# Pairing a minibinder with the strands of a bacterial monooxygenase

An exposed β-strand poses a double chemical problem. Its backbone amides and carbonyls need hydrogen-bond partners, while its side chains need neighbours of suitable size and polarity. The site on this bacterial luciferase family monooxygenase offered such strands, flanked by helices and rich in aliphatic and aromatic residues, with charged groups among them.

The target sequence was: MKVKLSILDQSPISDGQNAHEALQQTAELALKAEEWGYTRFWVSEHHDASTLAGSSPEILMAHLATITSTIRIGSGGVMLPHYSPYKVAENFKVLEALFPGRIDAGMGRAPGGMPRATYALNKGQYQNREQFPDQVDELLMYLHDALPEDHKYEGLKATPITQSAPPVWMLGTNEGQQV

The starting minibinder, 67 residues long, was: MDEEEVQPAVSVKFGPFDFKVVLDEEVDPEDEDEVVEELVEEVLKSMDDDDVDVEDDADVEIFKKLR

Co-folded model of the target and the binder:
């Protein structure tokens, strides 16, 4: 059976390594995955983790997409509840404009770290995870330039305007999607 | 029935690398063992090295494209 394979890399920092070395290994792995004929390379998001270098998947994605040629590069995933869907849409539109047809926008519901990092990311505010489905809907509206006429921000665009939107993916478990 | 389909995955250790490989498509649970076996073989072929360690990983997060 011919199957399409993807890698998920968390940019682990091994004993005796520093973050530079860990991120260089992620870059090397992305190049190898492309040589091996893999379809996609996912990078994760974690916060306040001494053993993981990957806290900003969009930034790392830009580097990985630059050094590769054909493999799809994706977030596995952006922890959407931490952020404005508008800002996330802007980030992925810049990525899509830079690397047309190569970007996958993976979104996660979990915080990716301990509560104090969540509070810091939310300016000391309590995070309401019940808003995640609405955030996903908002993200899709911005990515497709499709706010409805009755939206409180009707007419607002997440720029740059792109000819296509990156596909959006949801993180879940084999027991089912959590959206 | 979408709830019954699975997305096979493995954990891979290869030299300094420690990562996961995920099948991009869901399969019926009755086919999972055969698909995992193929997944392991494909990973090992990619890496032509005696020191590759591949294990089935039922706890890996999976990715489902939105419709």
């Amino acid at each position: 059976m011919k199957v399409k394979l993807s890698i998920l890399d968390q940019s682990p920092i091994s004993d005796g390594q520093n973050a530079h070395e860990a991120l260089q290994q992620t870059a090397e792995l992305a190049l190898k995955a492309e040589e091996w004929g893999y379809t996609r390379f996912w990078v994760s998001e974690h916060h306040d983790a001494s053993t993981l270098a990957g806290s900003s998947p969009e930034i790392l994605m830009a580097h990985l997409a630059t050094i590769t040629s054909t493999i799809r590069i994706g977030s596995g995933g952006v922890m959407l509840p931490h952020y404005s869907p508008y800002k996330v849409a802007e980030n992925f539109k810049v990525l899509e404009a830079l690397f047309p047809g190569r970007i996958d926008a993976g979104m996660g519901r979990a915080p990716g770290g301990m509560p104090r990092a969540t509070y810091a990311l939310n300016k000391g505010q309590y995070q309401n995870r019940e808003q995640f489905p609405d955030q996903v809907d908002e993200l899709l509206m911005y990515l497709h330039d499709a706010l409805p006429e009755d939206h409180k921000y009707e007419g607002l665009k997440a720029t740059p305007i792109t000819q296509s939107a990156p596909p959006v993916w949801m993180l879940g478990t084999n027991e089912g999607q959590q959206v | 029935m979408d709830e019954e389909e699975v997305q096979p995955a493995v954990s891979v250790k290869f030299g300094p690398f420690d990562f996961k490989v995920v099948l991009d498509e869901e399969v019926d649970p009755e086919d999972e063992d055969e698909v995992v076996e193929e997944l392991v073989e494909e990973v090992l072929k990619s890496m032509d090295d005696d020191d590759v360690d591949v294990e089935d990983d039922a706890d890996v997060e999976i990715f489902k494209k939105l419709r």

All structures and outcomes here were computed with a structural model, so the effects are plausible but experimentally untested.

At the start, the binder strand around position 20 paired with target Lys4, Ser6 and Leu8, and the binder's C-terminal strand paired with target Val168, Met170 and Gly172. All mutations were made in the binder. Each mutant was built from and compared with the reference, the best design up to that point.

## The paired strands and their surroundings

The first mutant combined valine 21 to leucine, leucine 23 to methionine and phenylalanine 63 to methionine. Val21 had rested against target Leu5 and Tyr38, Leu23 against Val3, and Phe63 against Leu8, Trp42, Gly76, Trp169 and Leu171. Predicted binding was much weaker.

Leu21 only grazed its target neighbours, while both methionines kept most or all of the old contacts. Binder Ser46 also lost its hydrogen bond to target Trp36. A poorer fit at position 21 or the loss of the ring at 63 may have been responsible, but the mutations were not separated.

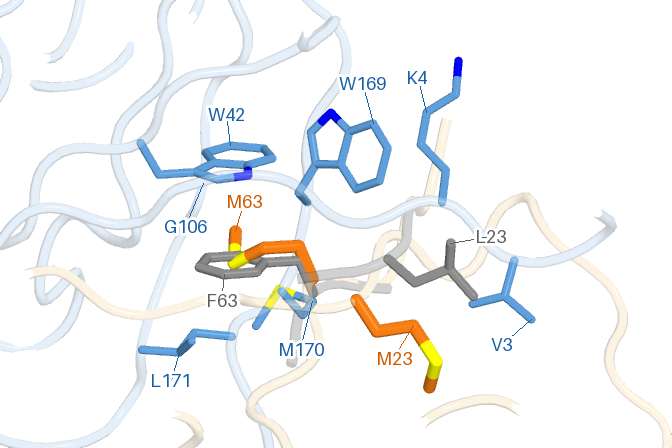
Phenylalanine 63 to methionine and leucine 23 to methionine near target Val3, Trp42, Trp169 and Leu171, with old side chains gray, new ones orange and target residues blue. Here and below, any dashes link polar atoms that lie close in one sampled model; the text follows the consensus of the predictions, so the two can differ.

Phenylalanine 14 to glutamine replaced a ring that lay against target Trp36. Predicted binding was essentially unchanged. The glutamine found no lasting partner, which suggested that this aromatic contact contributed little. The reference kept Phe14.

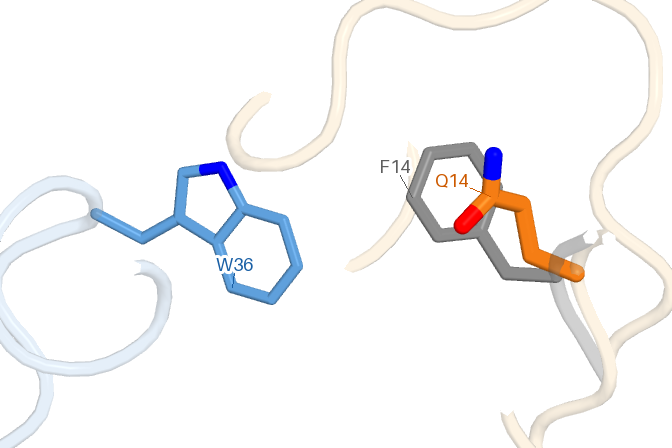
Phenylalanine 14 to glutamine beside target Trp36.

Lysine 65 to arginine altered a side chain that ran along target Pro167 and Trp169. The predicted effect was neutral. Arginine kept those contacts, and binder Leu66 gained one with target Leu140. Either long, basic side chain seemed able to cover this surface, and the lysine stayed.

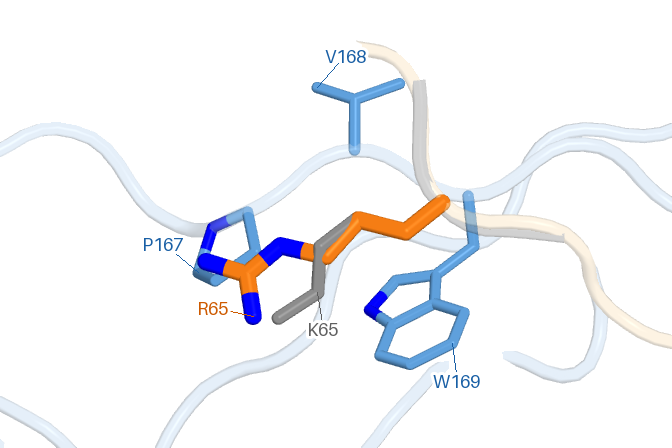
Lysine 65 to arginine beside target Pro167, Val168 and Trp169.

Next, phenylalanine 19 to histidine and phenylalanine 63 to serine accompanied lysine 65 to arginine. Phe19 had touched target Ile7 and Leu29, Phe63 the patch around Trp42 and Trp169, and Lys65 both Pro167 and Trp169. Predicted affinity decreased.

The binder shifted on the target. His19 kept its neighbours, but Ser63 and Arg65 left theirs, and binder Ile62 lost its backbone hydrogen bond to target Gly172. Since the arginine was tolerated alone, replacing hydrophobic rings with polar groups was the likelier cause.

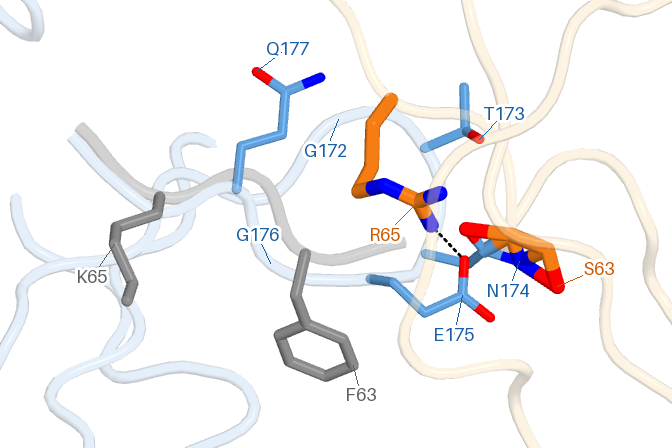
Phenylalanine 63 to serine and lysine 65 to arginine near target residues Gly172 to Gln177, with the old binder overlaid on the new pose.

## Along the target's N-terminal strand

Another mutant carried phenylalanine 19 to isoleucine, aspartate 24 to lysine and serine 46 to isoleucine. Phe19 had contacted target Ile7 and Leu29, and Ser46 had hydrogen-bonded to Trp36. Asp24 had paired its backbone with target Lys4, hydrogen-bonded to Ser6 and formed a salt bridge with Arg40.

The combination was predicted to impair binding severely, and the model could not place the binder reliably. A lysine near target Lys4 and Arg40 might have been repelled, although either hydrophobic substitution could also have mattered.

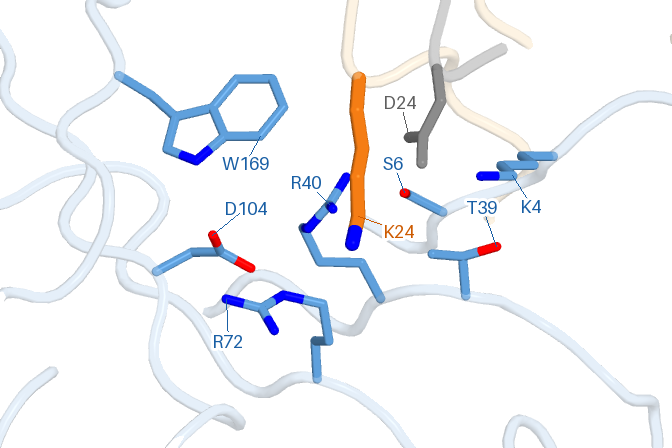
Aspartate 24 to lysine near target Lys4, Ser6 and Arg40, with the mutant overlaid on the reference pose.

Valine 21 to leucine was then joined by aspartate 24 to alanine and glutamate 61 to tryptophan. Val21 had sat against target Leu5 and Tyr38, Asp24 had bonded to Lys4, Ser6 and Arg40, and Glu61 had only brushed Leu171 and Gly172. Predicted affinity decreased sharply.

No trustworthy arrangement of the complex emerged, so contacts could not explain the result. Leu21 had now appeared in two strongly disfavored mutants, which made it a suspect without establishing its role.

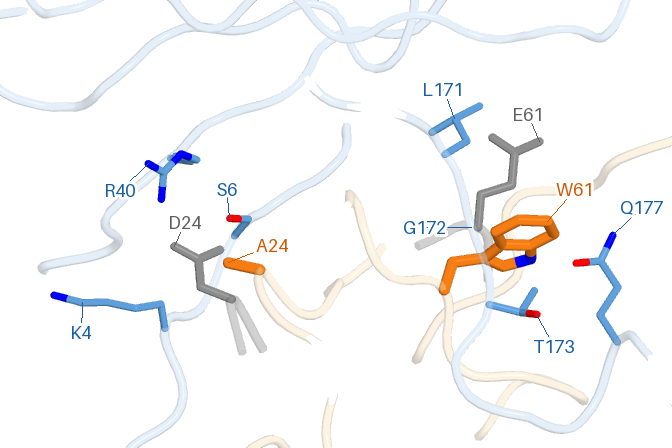
Aspartate 24 to alanine and glutamate 61 to tryptophan, with target Lys4, Ser6, Arg40, Leu171 and Gly172.

Valine 22 to isoleucine added a methylene group to a residue whose backbone paired with target Ser6. Predicted binding was stronger, and this mutant became the reference. The backbone pairing persisted and no new side-chain contact at this position accounted for the gain. Isoleucine shares valine's strand-favoring β-branch, and its extra bulk may have helped local packing.

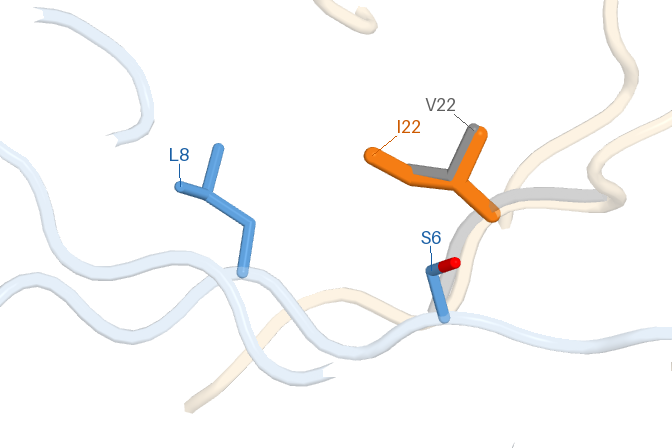
Valine 22 to isoleucine beside target Ser6 and Leu8.

On this background, lysine 65 to arginine was tried again, with the lysine still lying along target Pro167 and Trp169. Predicted affinity hardly moved. Arginine made the same contacts, apparently gaining nothing from its guanidinium group, and was not kept.

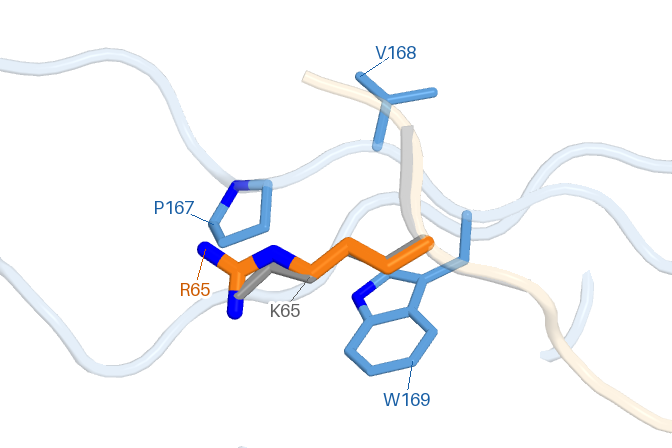
Lysine 65 to arginine on the Ile22 background, with target Pro167, Val168 and Trp169.

The following mutant brought together lysine 20 to phenylalanine, methionine 47 to arginine and lysine 65 to arginine. Lys20 had paired with and leaned on target Leu8, Met47 had touched Trp36, and Lys65 had covered Pro167 and Trp169. The predicted effect was negative.

All three new residues kept those contacts. Elsewhere, however, binder Val6 and Gln7 lost hold of target Asn174, and binder Ile62 lost contact with Thr173. Because Arg65 alone was neutral, the change at 20 or 47 had probably disturbed the fit indirectly.

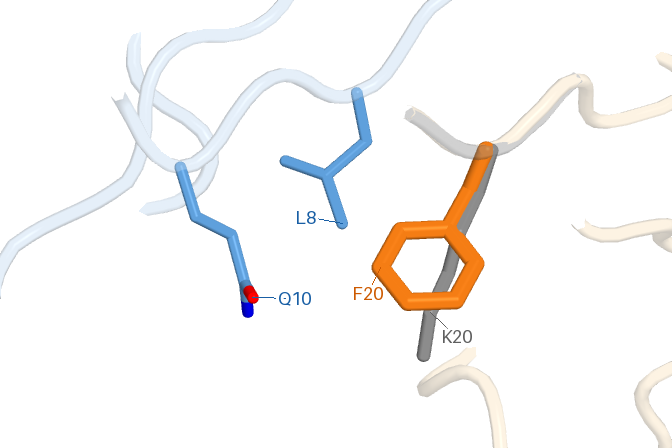
Lysine 20 to phenylalanine near target Leu8 and Gln10.

Phenylalanine 17 to leucine was combined with isoleucine 22 to serine and leucine 39 to glutamate. Phe17 had lain on the target helix bearing Gln25, Glu28, Leu29 and Lys32, Ile22 had paired with Ser6, and Leu39 had touched Leu5. Predicted binding was greatly reduced.

The model gave no dependable binding geometry. Each mutation had a possible cost: less coverage of the helix, a weaker strand former at 22, and a charge beside a hydrophobic target residue. Their shares remained unknown.

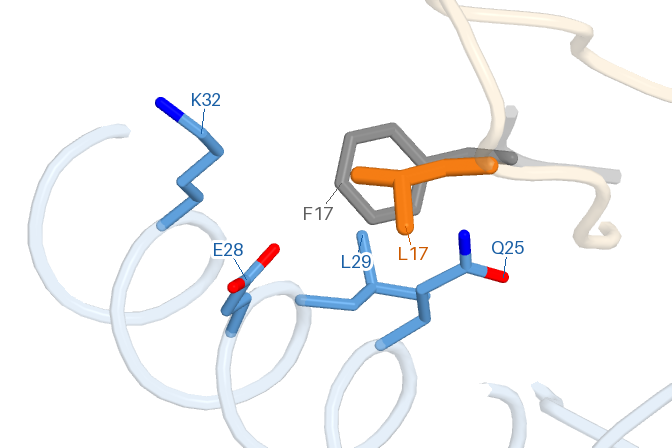
Phenylalanine 17 to leucine by target Gln25, Glu28, Leu29 and Lys32.

Aspartate 24 to threonine removed the carboxylate from the residue that bonded to target Lys4, Ser6 and Arg40. Predicted binding stayed about the same, and Asp24 was retained.

Thr24 gave up those bonds and touched target Trp169 instead. Binder Ile22 gained packing on target Ser6, and Phe63 on Leu8, while binder Lys65 came close to the like-charged Arg40 and Gln7 lost its bond to Asn174. Gains may have offset losses. The salt bridge was evidently dispensable here, so its absence alone seemed unlikely to explain the earlier results with lysine and alanine.

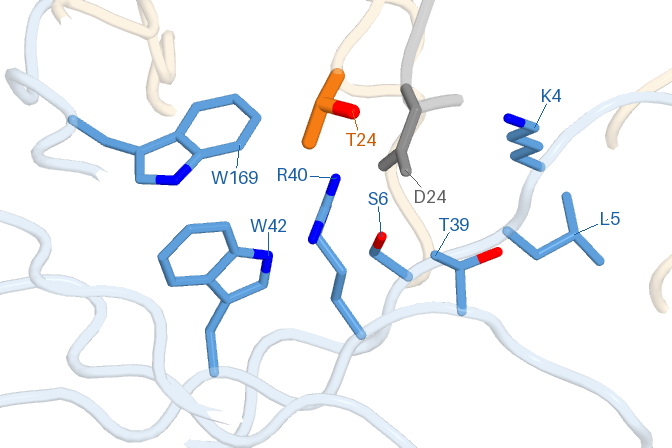
Aspartate 24 to threonine among target Lys4, Ser6, Arg40 and Trp169.

## The binder's C-terminal strand

Arginine 67 to asparagine shortened the terminal residue, which had made only glancing contact with target Leu140 and His144. There was no appreciable predicted effect. Asn67 had no persistent target contact, and binder Val6 slipped off target Asn174. The terminal side chain appeared to matter little, and the reference stood.

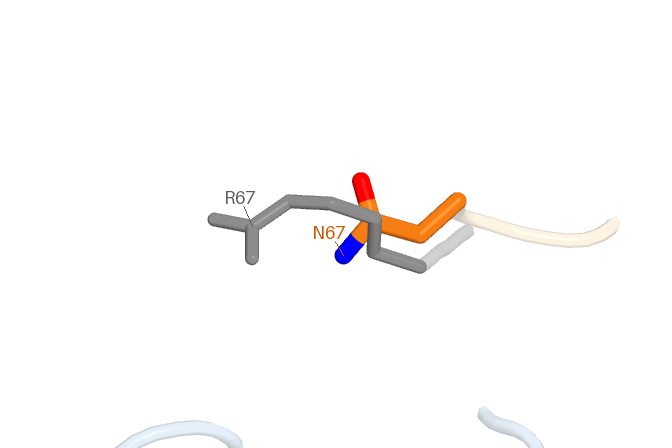
Arginine 67 to asparagine, with no target residue near enough to be drawn.

A further mutant contained aspartate 24 to tryptophan, isoleucine 62 to glutamine and phenylalanine 63 to methionine. Asp24 had bonded to target Lys4, Ser6 and Arg40. Ile62 had paired with Gly172 and packed along it, Thr173 and Asn174, while Phe63 had covered Trp42, Gly76, Trp169 and Leu171. Predicted binding was far weaker.

Backbone pairing survived at 24 and 62, but Trp24 traded polar bonds for packing on target Arg40 and Trp169. Gln62 lost the side-chain packing, Met63 no longer reached Gly76, and binder Val6 and Gln7 released target Asn174. This suggested that backbone pairing needed well-fitting side chains to support it.

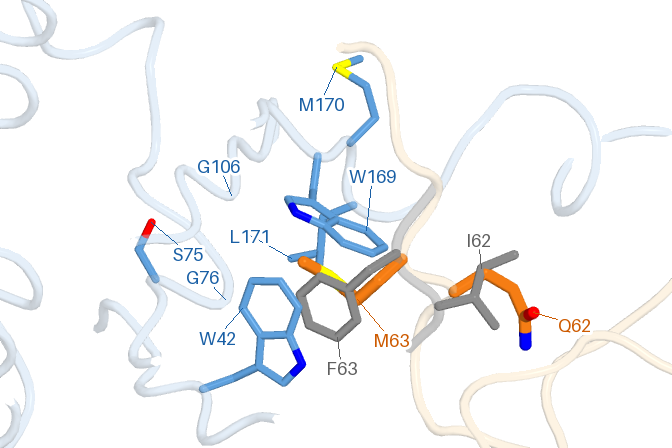
Phenylalanine 63 to methionine and isoleucine 62 to glutamine, with target Trp42, Gly76, Trp169 and Leu171.

Isoleucine 62 to tyrosine put a ring where the branched side chain had met target Gly172, Thr173 and Asn174. Predicted binding was unaltered overall. Tyrosine preserved both the backbone bond and the packing, so this position seemed to have room for bulk without rewarding it. Ile62 stayed.

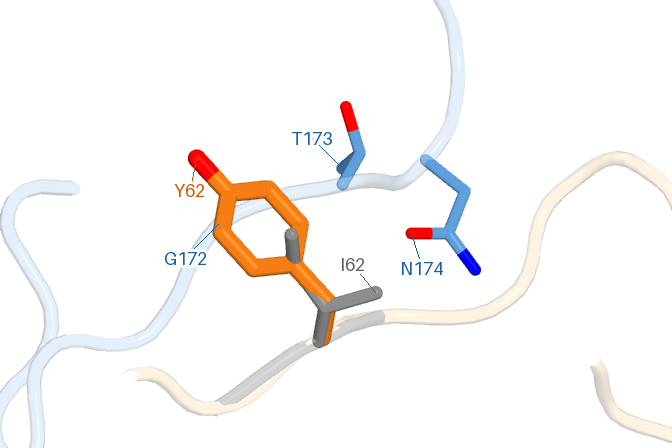
Isoleucine 62 to tyrosine beside target Gly172, Thr173 and Asn174.

Glutamate 61 to glutamine neutralized a loop residue in faint contact with target Leu8, Gly76, Leu171 and Gly172. Predicted affinity remained similar. Glutamine skimmed the same residues and Val179. With no charged partner among them, the acid probably had little to offer or lose, and it was left in place.

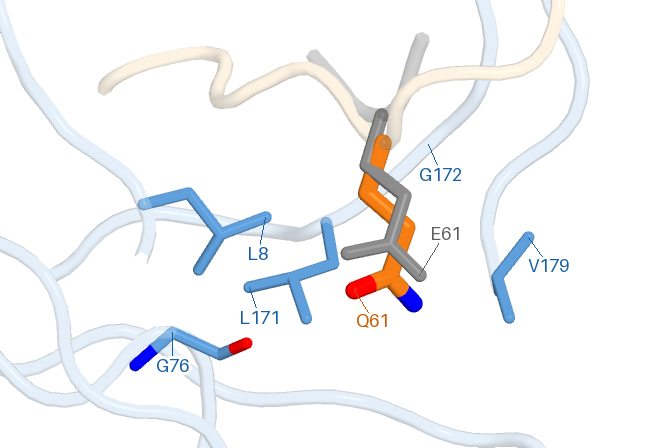
Glutamate 61 to glutamine near target Leu8, Gly76, Leu171, Gly172 and Val179.

## The ends of the paired strands

Aspartate 18 to asparagine removed a charge at the fringe of target Asp9 and Pro12. The mutation was predicted to leave binding much as it was, and was not adopted. Asn18 remained just as peripheral, suggesting that any repulsion between the two aspartates had been minor.

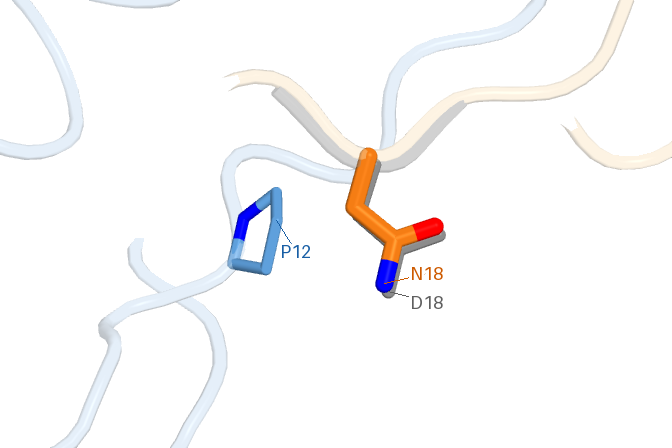
Aspartate 18 to asparagine near target Pro12.

Phenylalanine 14 to tyrosine, valine 21 to isoleucine and aspartate 24 to tyrosine were made together. Phe14 had touched target Trp36, Val21 had touched Leu5 and Tyr38, and Asp24 had bonded to Lys4, Ser6 and Arg40. The predicted effect was strongly negative.

Tyr14 and Ile21 kept the old contacts. Tyr24, like tryptophan before it, retained the backbone pairing and lay against target Arg40 and Trp169 without the polar side-chain bonds. Since threonine had lost those bonds harmlessly, excess bulk at 24 or 21 was a more plausible explanation.

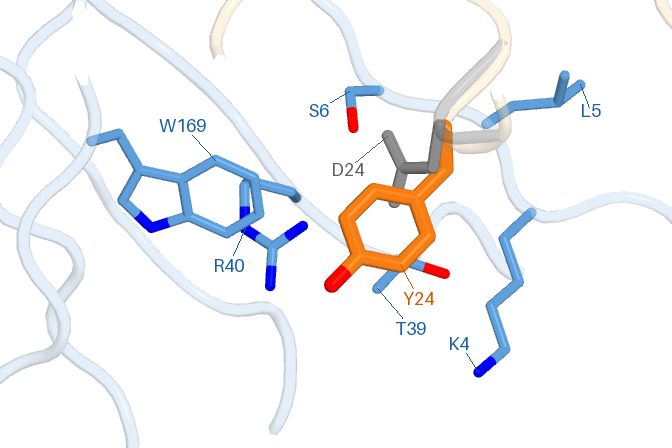
Aspartate 24 to tyrosine among target Lys4, Ser6, Arg40 and Trp169.

Glutamate 4 to glycine was combined with aspartate 24 to glutamate and isoleucine 62 to threonine. Glu4 had no regular target partner, Asp24 had bonded to target Lys4, Ser6 and Arg40, and Ile62 had lain along Gly172, Thr173 and Asn174. Predicted affinity increased, making this the new reference.

Glu24 kept all the aspartate's bonds and also reached target Leu5 and Thr39. Thr62 preserved the pairing and packing while adding hydrogen bonds to the backbone of target Gly172 and Thr173. Gly4 made no steady contact. The longer acid and the new hydroxyl both offered plausible gains, but none of the three mutations was tested alone.

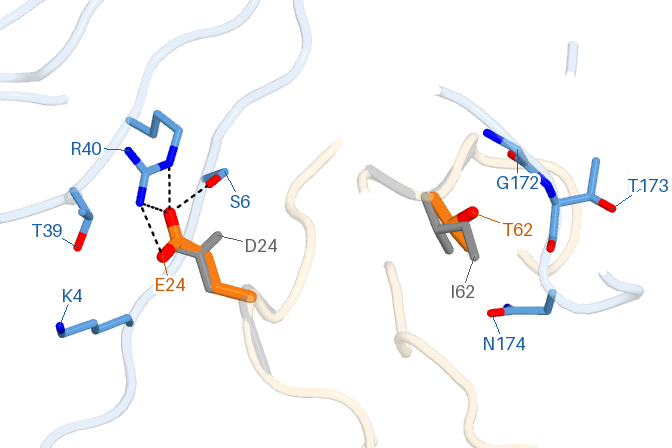
Aspartate 24 to glutamate and isoleucine 62 to threonine, with target Lys4, Ser6, Thr39, Arg40, Gly172, Thr173 and Asn174.

## What the target wants from a binder

That mutant was the best design overall, carrying Gly4, Ile22, Glu24 and Thr62. Its predicted binding was much stronger than that of the starting design, and its interface was modelled with confidence.

Its sequence was: MDEGEVQPAVSVKFGPFDFKVILEEEVDPEDEDEVVEELVEEVLKSMDDDDVDVEDDADVETFKKLR

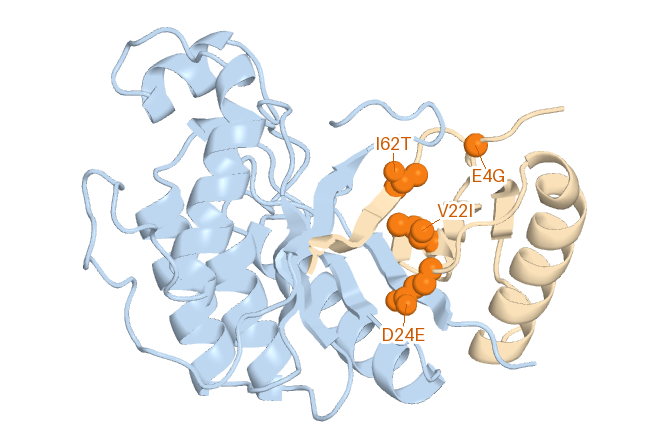
The whole final complex, with the target pale blue, the binder pale orange and the side chains that differ from the start as orange spheres.

The predictions favored two paired strands: binder positions 20, 22 and 24 along target Leu8, Ser6 and Lys4, and positions 62, 64 and 66 along target Gly172, Met170 and Val168. Isoleucine at 22 was the only mutation predicted to improve binding on its own. The favored design also had an acid at 24 reaching target Ser6 and Arg40, and a small hydroxyl-bearing residue at 62 bonding to the target backbone, although threonine at 24 and tyrosine at 62 were tolerated.

Around these strands, the predictions favored keeping the hydrophobic residues: Phe17 and Phe19 by target Leu29, compact Val21 by Leu5 and Tyr38, Leu39 by Leu5, and Phe63 over Trp42, Trp169 and Leu171. Binder positions 14, 18, 61, 65 and 67 each accepted a single substitution with little predicted effect.

The changes to avoid, all inferred from combined mutations, were larger side chains at 21, bulky rings or a positive charge at 24, smaller or more polar replacements for the phenylalanines at 17, 19 and 63, and polar residues at 22 and 39.